# Substitutions in an antibody Fv against a bacterial TIR domain

The target is a TIR domain-containing protein from Alphaproteobacteria: MGAHVFLSYASADRALADEITRSLGEAGLTVTRPDTIAAPTDGPSLDALKTALTNADVMIAIVPPTGTPGSNNVSFEVGAADALDKPVVAVTNDVSDAIDFGRFQPVSAKDLPDLVRHVRALLKGQ

The starting binder is an antibody Fv: VH: QVQLVQSEAEVKKPGSSVKVSCKASGGTDSLYIISWVRQAPGQGLEWMGGILPLFDKANYAQKFQGRVTITADKSTSTAYMELSSLRSEDTAVYYCAREDHVPPYSRLWYIPYWGQGTLVTVSS VL: DIQMTQSPSSLSASVGDRVTITCRASQSIRKYLNWYQQKPGKAPKLLIYAASKLQSGVPSRFSGSGSGTDFTLTISSLQPEDFATYYCQQSYNRPLTFGQGTKVEIK

Predicted starting complex, target first:
Amino acid sequence: MGAHVFLSYASADRALADEITRSLGEAGLTVTRPDTIAAPTDGPSLDALKTALTNADVMIAIVPPTGTPGSNNVSFEVGAADALDKPVVAVTNDVSDAIDFGRFQPVSAKDLPDLVRHVRALLKGQ
Amino acid sequence: QVQLVQSEAEVKKPGSSVKVSCKASGGTDSLYIISWVRQAPGQGLEWMGGILPLFDKANYAQKFQGRVTITADKSTSTAYMELSSLRSEDTAVYYCAREDHVPPYSRLWYIPYWGQGTLVTVSS
Amino acid sequence: DIQMTQSPSSLSASVGDRVTITCRASQSIRKYLNWYQQKPGKAPKLLIYAASKLQSGVPSRFSGSGSGTDFTLTISSLQPEDFATYYCQQSYNRPLTFGQGTKVEIK
């Protein structure tokens, strides 16, 4: 049984989320995403989201590009995970910026093996 | 505008418990935490713990773990802090406070809204 | 736990003075620092969040600066209503911790 990862992302980042999901799955990790816990016509219910975040061992959040309208869903989900004491890894296409992506250093979206290493290190520290 | 109204001052004996209420009115559907901060006479501010009402998840400072219980009733928009096994050093003003999360970044929590405070006096 | 140390513990100043209060964290807290004002018998009032961002309704004579471990609250021209105790507070890690306070008194 692999560890559980919650992957938070805005719809504009769907393609990157699919890549990350594949890479984590190849590493033996179970990935839960907003679109896998949602009802067909609605986003995830609060109860479904609470269950997914509670069961997650780590969250990965894809941070929206600078200057693009961010997804309030991503900000809400990361804030909830932080308040639930879940480890959070921020993934961005632009690791060089003045924007604070939380208490963790961002990981480059262009280096998925490095992302997998960060996730595994966080899991070992649990 | 968010307003937090706390229950009235209490006088308690050592060894007893106190339960302070904090009713919220106004506000939004944003993500927030209700925290409890106490201040002994002439002293600074001390965070005791908080609850994330949407997830019914409470966290406590280690100093208070085992003596404090923080709960929330979403139907009445009321949070509660119960402190047991009271001692004279627990005499303080107990504040409830609403922490707001600043989108889009998850780590920034700040406390823009405070209750008026509840004085709890523990004396024999 | 992250210790927050304020300096000075108290100061005396006159209306119109420039007042500077410092806050030091025991480890880097980046910009996750807030400043509060508290008057006797009242709840704390948020002045500054994220080290330098002014809370709505707070006069522009208040400003904050710093990052990492060293932070400063400045009152550019002290007013009668500014005599109070000031607290810094880190929001980088839980438990949330406050500085011990700086009391600003009339000279």

The site has a helical face, including target L46, K50, F76, G79, A80, D82, A83 and L84, and a neighboring loop from target I99 to F104. The heavy chain covers the helices and shares the loop with the light chain.

Binder residues are marked heavy or light and numbered sequentially along each chain. Each step modifies the best design so far, called the reference. All structures and outcomes here are computed predictions, and none has been checked by experiment.

## Step 1: heavy D56V

The modeled complex suggests that heavy D56V greatly loosens binding versus the reference. The aspartate, in CDR-H2, has no steady target contact, yet the valine variant cannot be placed reliably on the target. The contacts do not explain this loss.

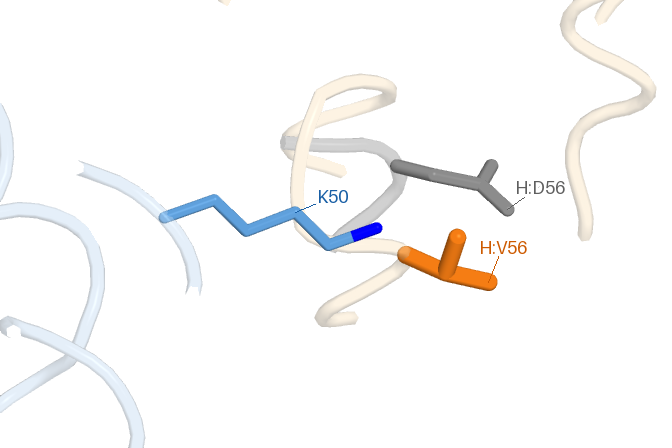
Heavy D56V near target K50, with the old side chain gray, the new one orange and the target blue. Each close-up shows one of several predicted models, with close polar atoms joined by dashes; some don't hold up in repeat predictions, and the text doesn't count them.

## Step 2: heavy H101L

Heavy H101L is predicted to make the Fv a weaker binder than the reference. This CDR-H3 histidine rests against target G79, and with leucine no dependable pose emerges. A flat, polar ring may suit the helix surface at glycine better than a branched hydrocarbon.

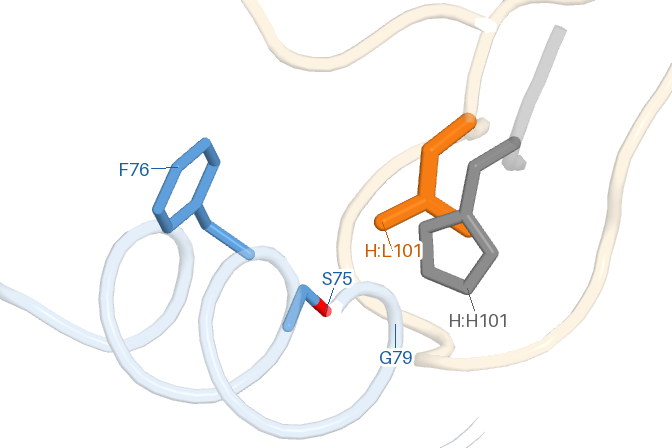
Heavy H101L beside target S75, F76 and G79.

## Step 3: heavy F55L

When heavy F55L enters the reference, predicted binding declines sharply. The CDR-H2 phenylalanine lies against target K50, L53, A80 and L84, whereas the variant's placement is uncertain. Leucine is also hydrophobic, so this patch probably needs the ring's size and shape.

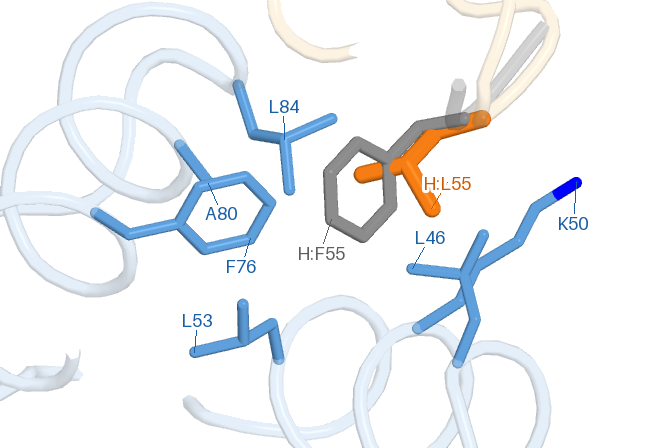
Heavy F55L, laid onto the earlier pose, among target K50, L53, A80 and L84.

## Step 4: heavy L31V, L52V and R107S

Together, heavy L31V, L52V and R107S are predicted to strengthen binding. In CDR-H1, heavy V31 keeps the leucine's contacts with target F76, G79 and A80. In CDR-H2, heavy V52 retains target A83 but gives up L84.

In CDR-H3, heavy R107 lies against target G102 and R103, bringing two positive charges together. Serine instead hydrogen-bonds to the backbone of target R103 and touches F104. Elsewhere, heavy K57 gains a salt bridge to target D85 and light Y92 a backbone hydrogen bond to target R103, while light Y32 loses its hydrogen bond to target D100.

Relief of repulsion is a plausible cause, although no substitution is tested alone. All three carry forward into the new reference.

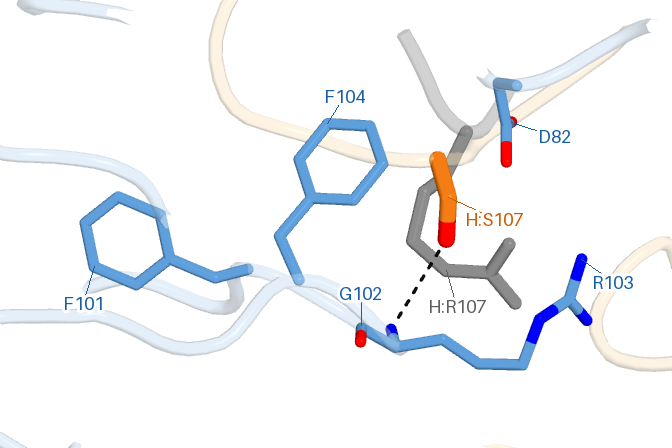
Heavy R107S beside target G102, R103 and F104.

## Step 5: heavy Y105W and S106D, light N93S

The model suggests that heavy Y105W and S106D with light N93S leave binding about the same. In CDR-H3, heavy Y105 touches target V63 and F101, and tryptophan extends this to others, including V74, V78 and I99. However, heavy D106 replaces a loosely engaged serine with a negative charge near target D100. Light position 93, in CDR-L3, has no steady contact either way. Packing and repulsion may cancel, and the reference stays.

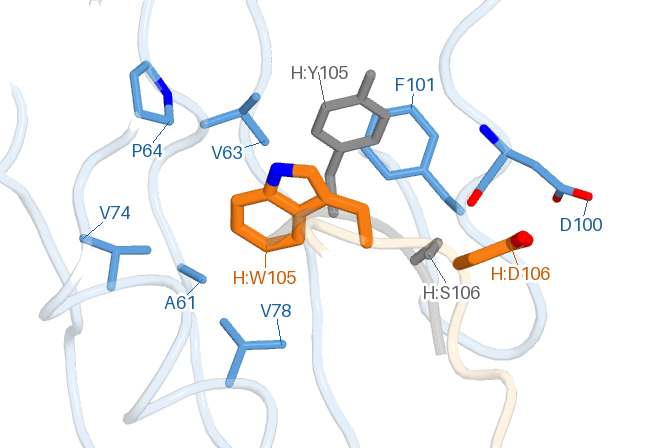
Heavy Y105W and S106D with target V63, V74, V78, D100 and F101.

## Step 6: heavy K57S

Heavy K57S is expected to make the Fv bind less strongly than the reference. The CDR-H2 lysine lies along target L84 and pairs with D85. Serine only grazes target L84 and cannot form the salt bridge, so both reach and charge probably matter.

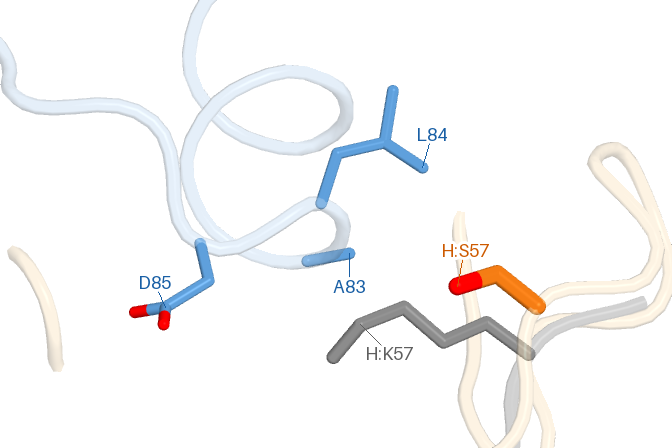
Heavy K57S near target A83, L84 and D85.

## Step 7: heavy K57M, P103Q and S106L

With heavy K57M, P103Q and S106L in the reference, predicted binding declines. Methionine keeps contact with target L84 but loses the bridge to D85. In CDR-H3, glutamine brushes target S75, where proline has no steady contact. Leucine goes well beyond serine, meeting target V78, I99, F101 and F104 and forming a backbone hydrogen bond with D100.

These gains may be outweighed by the missing bridge and by reduced packing at heavy V31 and L54.

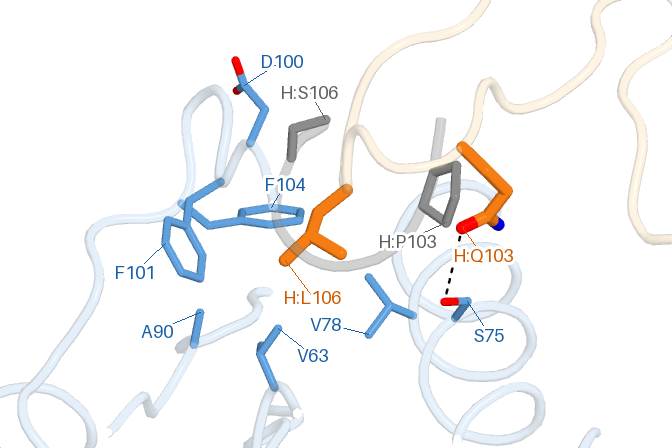
Heavy S106L and P103Q with target S75, V78, D100, F101 and F104.

## Step 8: heavy L54E

Heavy L54E is predicted to weaken binding. The CDR-H2 leucine touches target L46, K50 and F76, and its backbone hydrogen-bonds to K50. Glutamate loses that bond and the contact with target F76. Despite the nearby lysine, this spot appears to prefer hydrophobic packing to a negative charge.

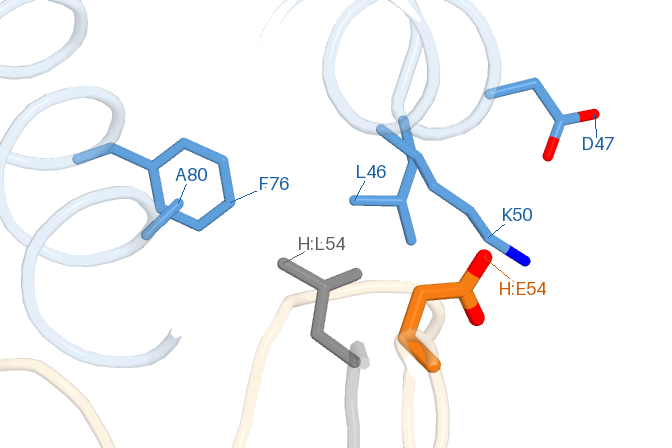
Heavy L54E among target L46, D47, K50 and F76.

## Step 9: heavy S106R

The modeled complex suggests that heavy S106R hardly changes binding. Like serine, arginine only skims target D100, F101 and F104. Heavy H101 gains a hydrogen bond to target D82 while light R30 loses its salt bridge to target D100, possibly an even trade. The reference keeps serine.

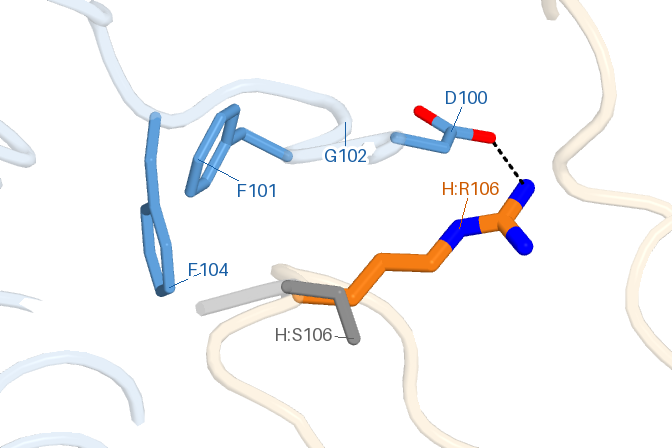
Heavy S106R beside target D100, F101 and F104.

## Step 10: heavy L54W, P104L and W109V

Heavy L54W, P104L and W109V are predicted to make the Fv a far weaker binder. In the reference, heavy L54 sits against target L46, K50 and F76. In CDR-H3, heavy P104 touches target S75, and heavy W109 covers target G79 and A83 while hydrogen-bonding to D82.

The variant has no reliable pose. Valine lacks tryptophan's broad ring and side-chain hydrogen-bond donor, but crowding or altered loop shape from the other substitutions could also be responsible.

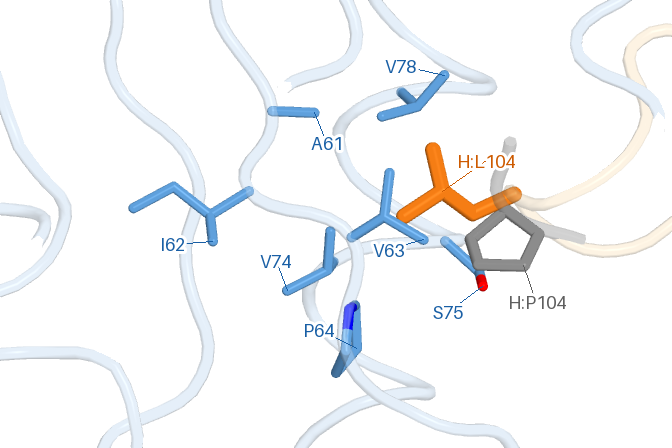
Heavy P104L near target V63, P64, V74, S75 and V78.

## Step 11: light N93D

When light N93D is introduced, predicted binding holds steady. Asparagine has no lasting contact, and aspartate only just reaches target R103. The opposite charges seem too loosely paired to help, and the substitution is not kept.

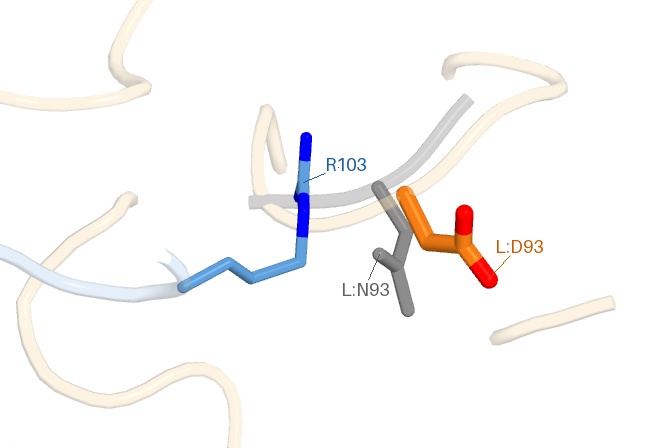
Light N93D near target R103.

## Step 12: heavy V31L, L54N and P104F

Heavy V31L, L54N and P104F are predicted to weaken binding greatly. Heavy position 31 keeps the same partners. Heavy N54 retains target L46 but loses K50 and F76. Heavy F104 adds target P64 and S71 and a backbone hydrogen bond to S75, yet heavy Y105 loses target F101 and heavy S107 its bond to target R103.

Another polar replacement of heavy L54 fits step 8, though the bulky phenylalanine may also disturb CDR-H3.

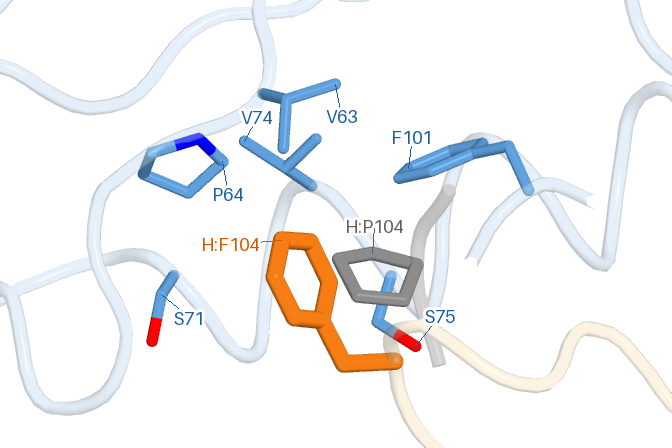
Heavy P104F with target P64, S71, S75 and F101.

## Step 13: heavy F55N, K57I and S106P

The model suggests that heavy F55N, K57I and S106P greatly loosen binding. No trustworthy pose is found. Asparagine removes the ring that meets target K50, A80 and L84, and isoleucine removes the charge facing target D85. Steps 3 and 6 make both likely contributors, while the effect of proline at the lightly engaged heavy position 106 cannot be separated.

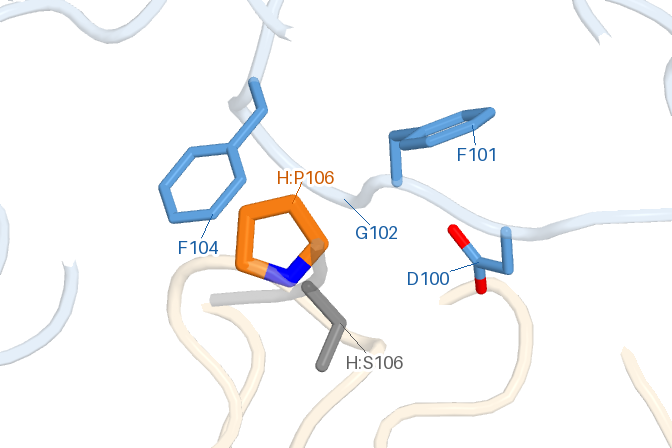
Heavy S106P, laid onto the earlier pose, beside target D100, F101 and F104.

## Step 14: heavy Y105P

Heavy Y105P is predicted to make the Fv a stronger binder than the reference. Proline keeps the tyrosine's contacts with target V63 and F101 and adds I99. Heavy H101 gains packing and a hydrogen bond with target D82, and heavy S107 gains a backbone hydrogen bond to target R103.

Proline restricts the backbone, so it may hold CDR-H3 in a shape that fits this hydrophobic patch. Compare step 5, where the variant with tryptophan touches more of the target without a net gain. Heavy Y105P joins the reference.

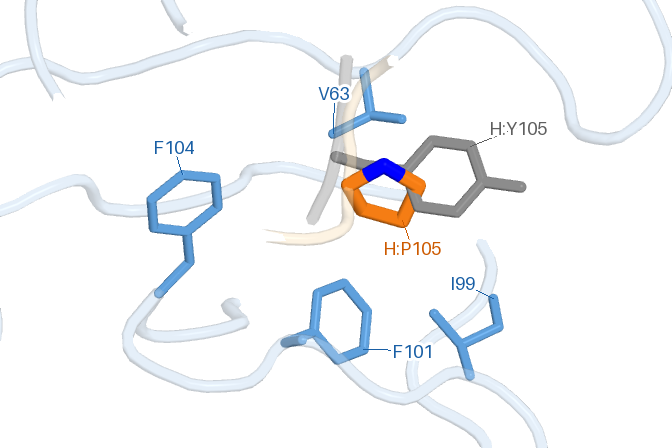
Heavy Y105P among target V63, I99, F101 and F104.

## Step 15: heavy P103G and S106N, light K31S

When heavy P103G and S106N and light K31S enter the reference, predicted binding holds steady. Glancing contacts become hydrogen bonds, from the heavy G103 backbone to target S75 and from heavy N106 to the target D100 backbone. In CDR-L1, light S31 keeps the lysine's backbone bond to target D100 and adds one from its side chain.

However, heavy H101 loses target D82 and F104. That loss, or glycine's flexibility, may offset the new bonds, and the reference stays.

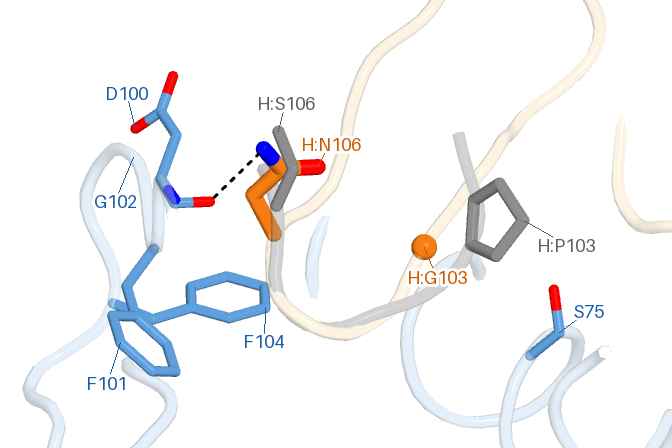
Heavy S106N and P103G with target S75, D100 and F101.

## Step 16: heavy V31I, light K31Y and Y32F

Heavy V31I with light K31Y and Y32F is predicted to leave binding essentially unchanged. Isoleucine, like valine, meets target F76, G79 and A80. Light Y31 trades a backbone hydrogen bond to target D100 for packing. Light F32 still touches target G102 but loses the hydrogen bond there and the contact with D100. These CDR-L1 bonds appear replaceable in this combination, and none of the substitutions is kept.

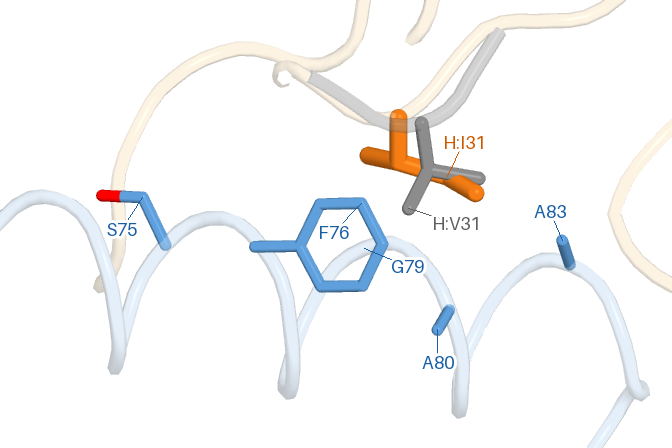
Heavy V31I against target F76, G79 and A80.

## The design with heavy L31V, L52V, Y105P and R107S

The best design comes from step 14 and is predicted to bind far better than the start: VH: QVQLVQSEAEVKKPGSSVKVSCKASGGTDSVYIISWVRQAPGQGLEWMGGIVPLFDKANYAQKFQGRVTITADKSTSTAYMELSSLRSEDTAVYYCAREDHVPPPSSLWYIPYWGQGTLVTVSS VL: DIQMTQSPSSLSASVGDRVTITCRASQSIRKYLNWYQQKPGKAPKLLIYAASKLQSGVPSRFSGSGSGTDFTLTISSLQPEDFATYYCQQSYNRPLTFGQGTKVEIK

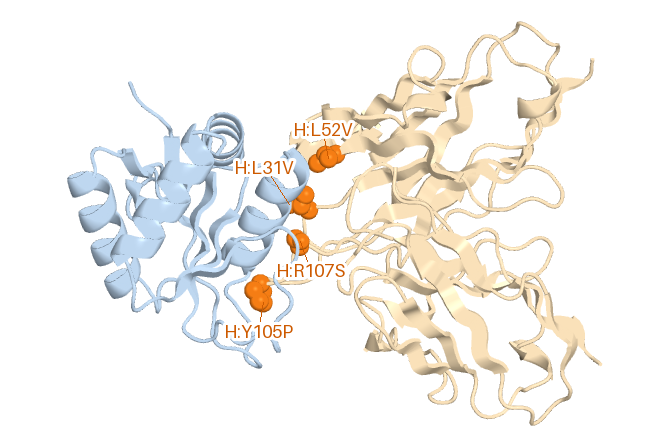
The whole final complex, with the target pale blue, the binder pale orange and side chains that differ from the start as orange spheres.

## What this target wants

On the helical face, the predictions favor an aliphatic residue at heavy 31, leucine at heavy 54, an aromatic ring at heavy 55 and a long, positive side chain at heavy 57 facing target D85. They also favor keeping heavy H101 and W109, whose rings combine packing with hydrogen bonds to target D82.

Along the target loop, they favor proline at heavy 105 and, with less direct evidence, a small polar residue at heavy 107 beside target R103. Light R30, K31 and Y32 engage the stretch around target D100 and G102, though the latter two tolerate change. Heavy 106 and light 93 also accept other polar residues.

The predictions argue against polar residues at heavy 54, losing the ring at heavy 55 or the charge at heavy 57, and valine in place of heavy D56. Extra contacts bring no predicted benefit in the variants that also give up established ones at these key positions.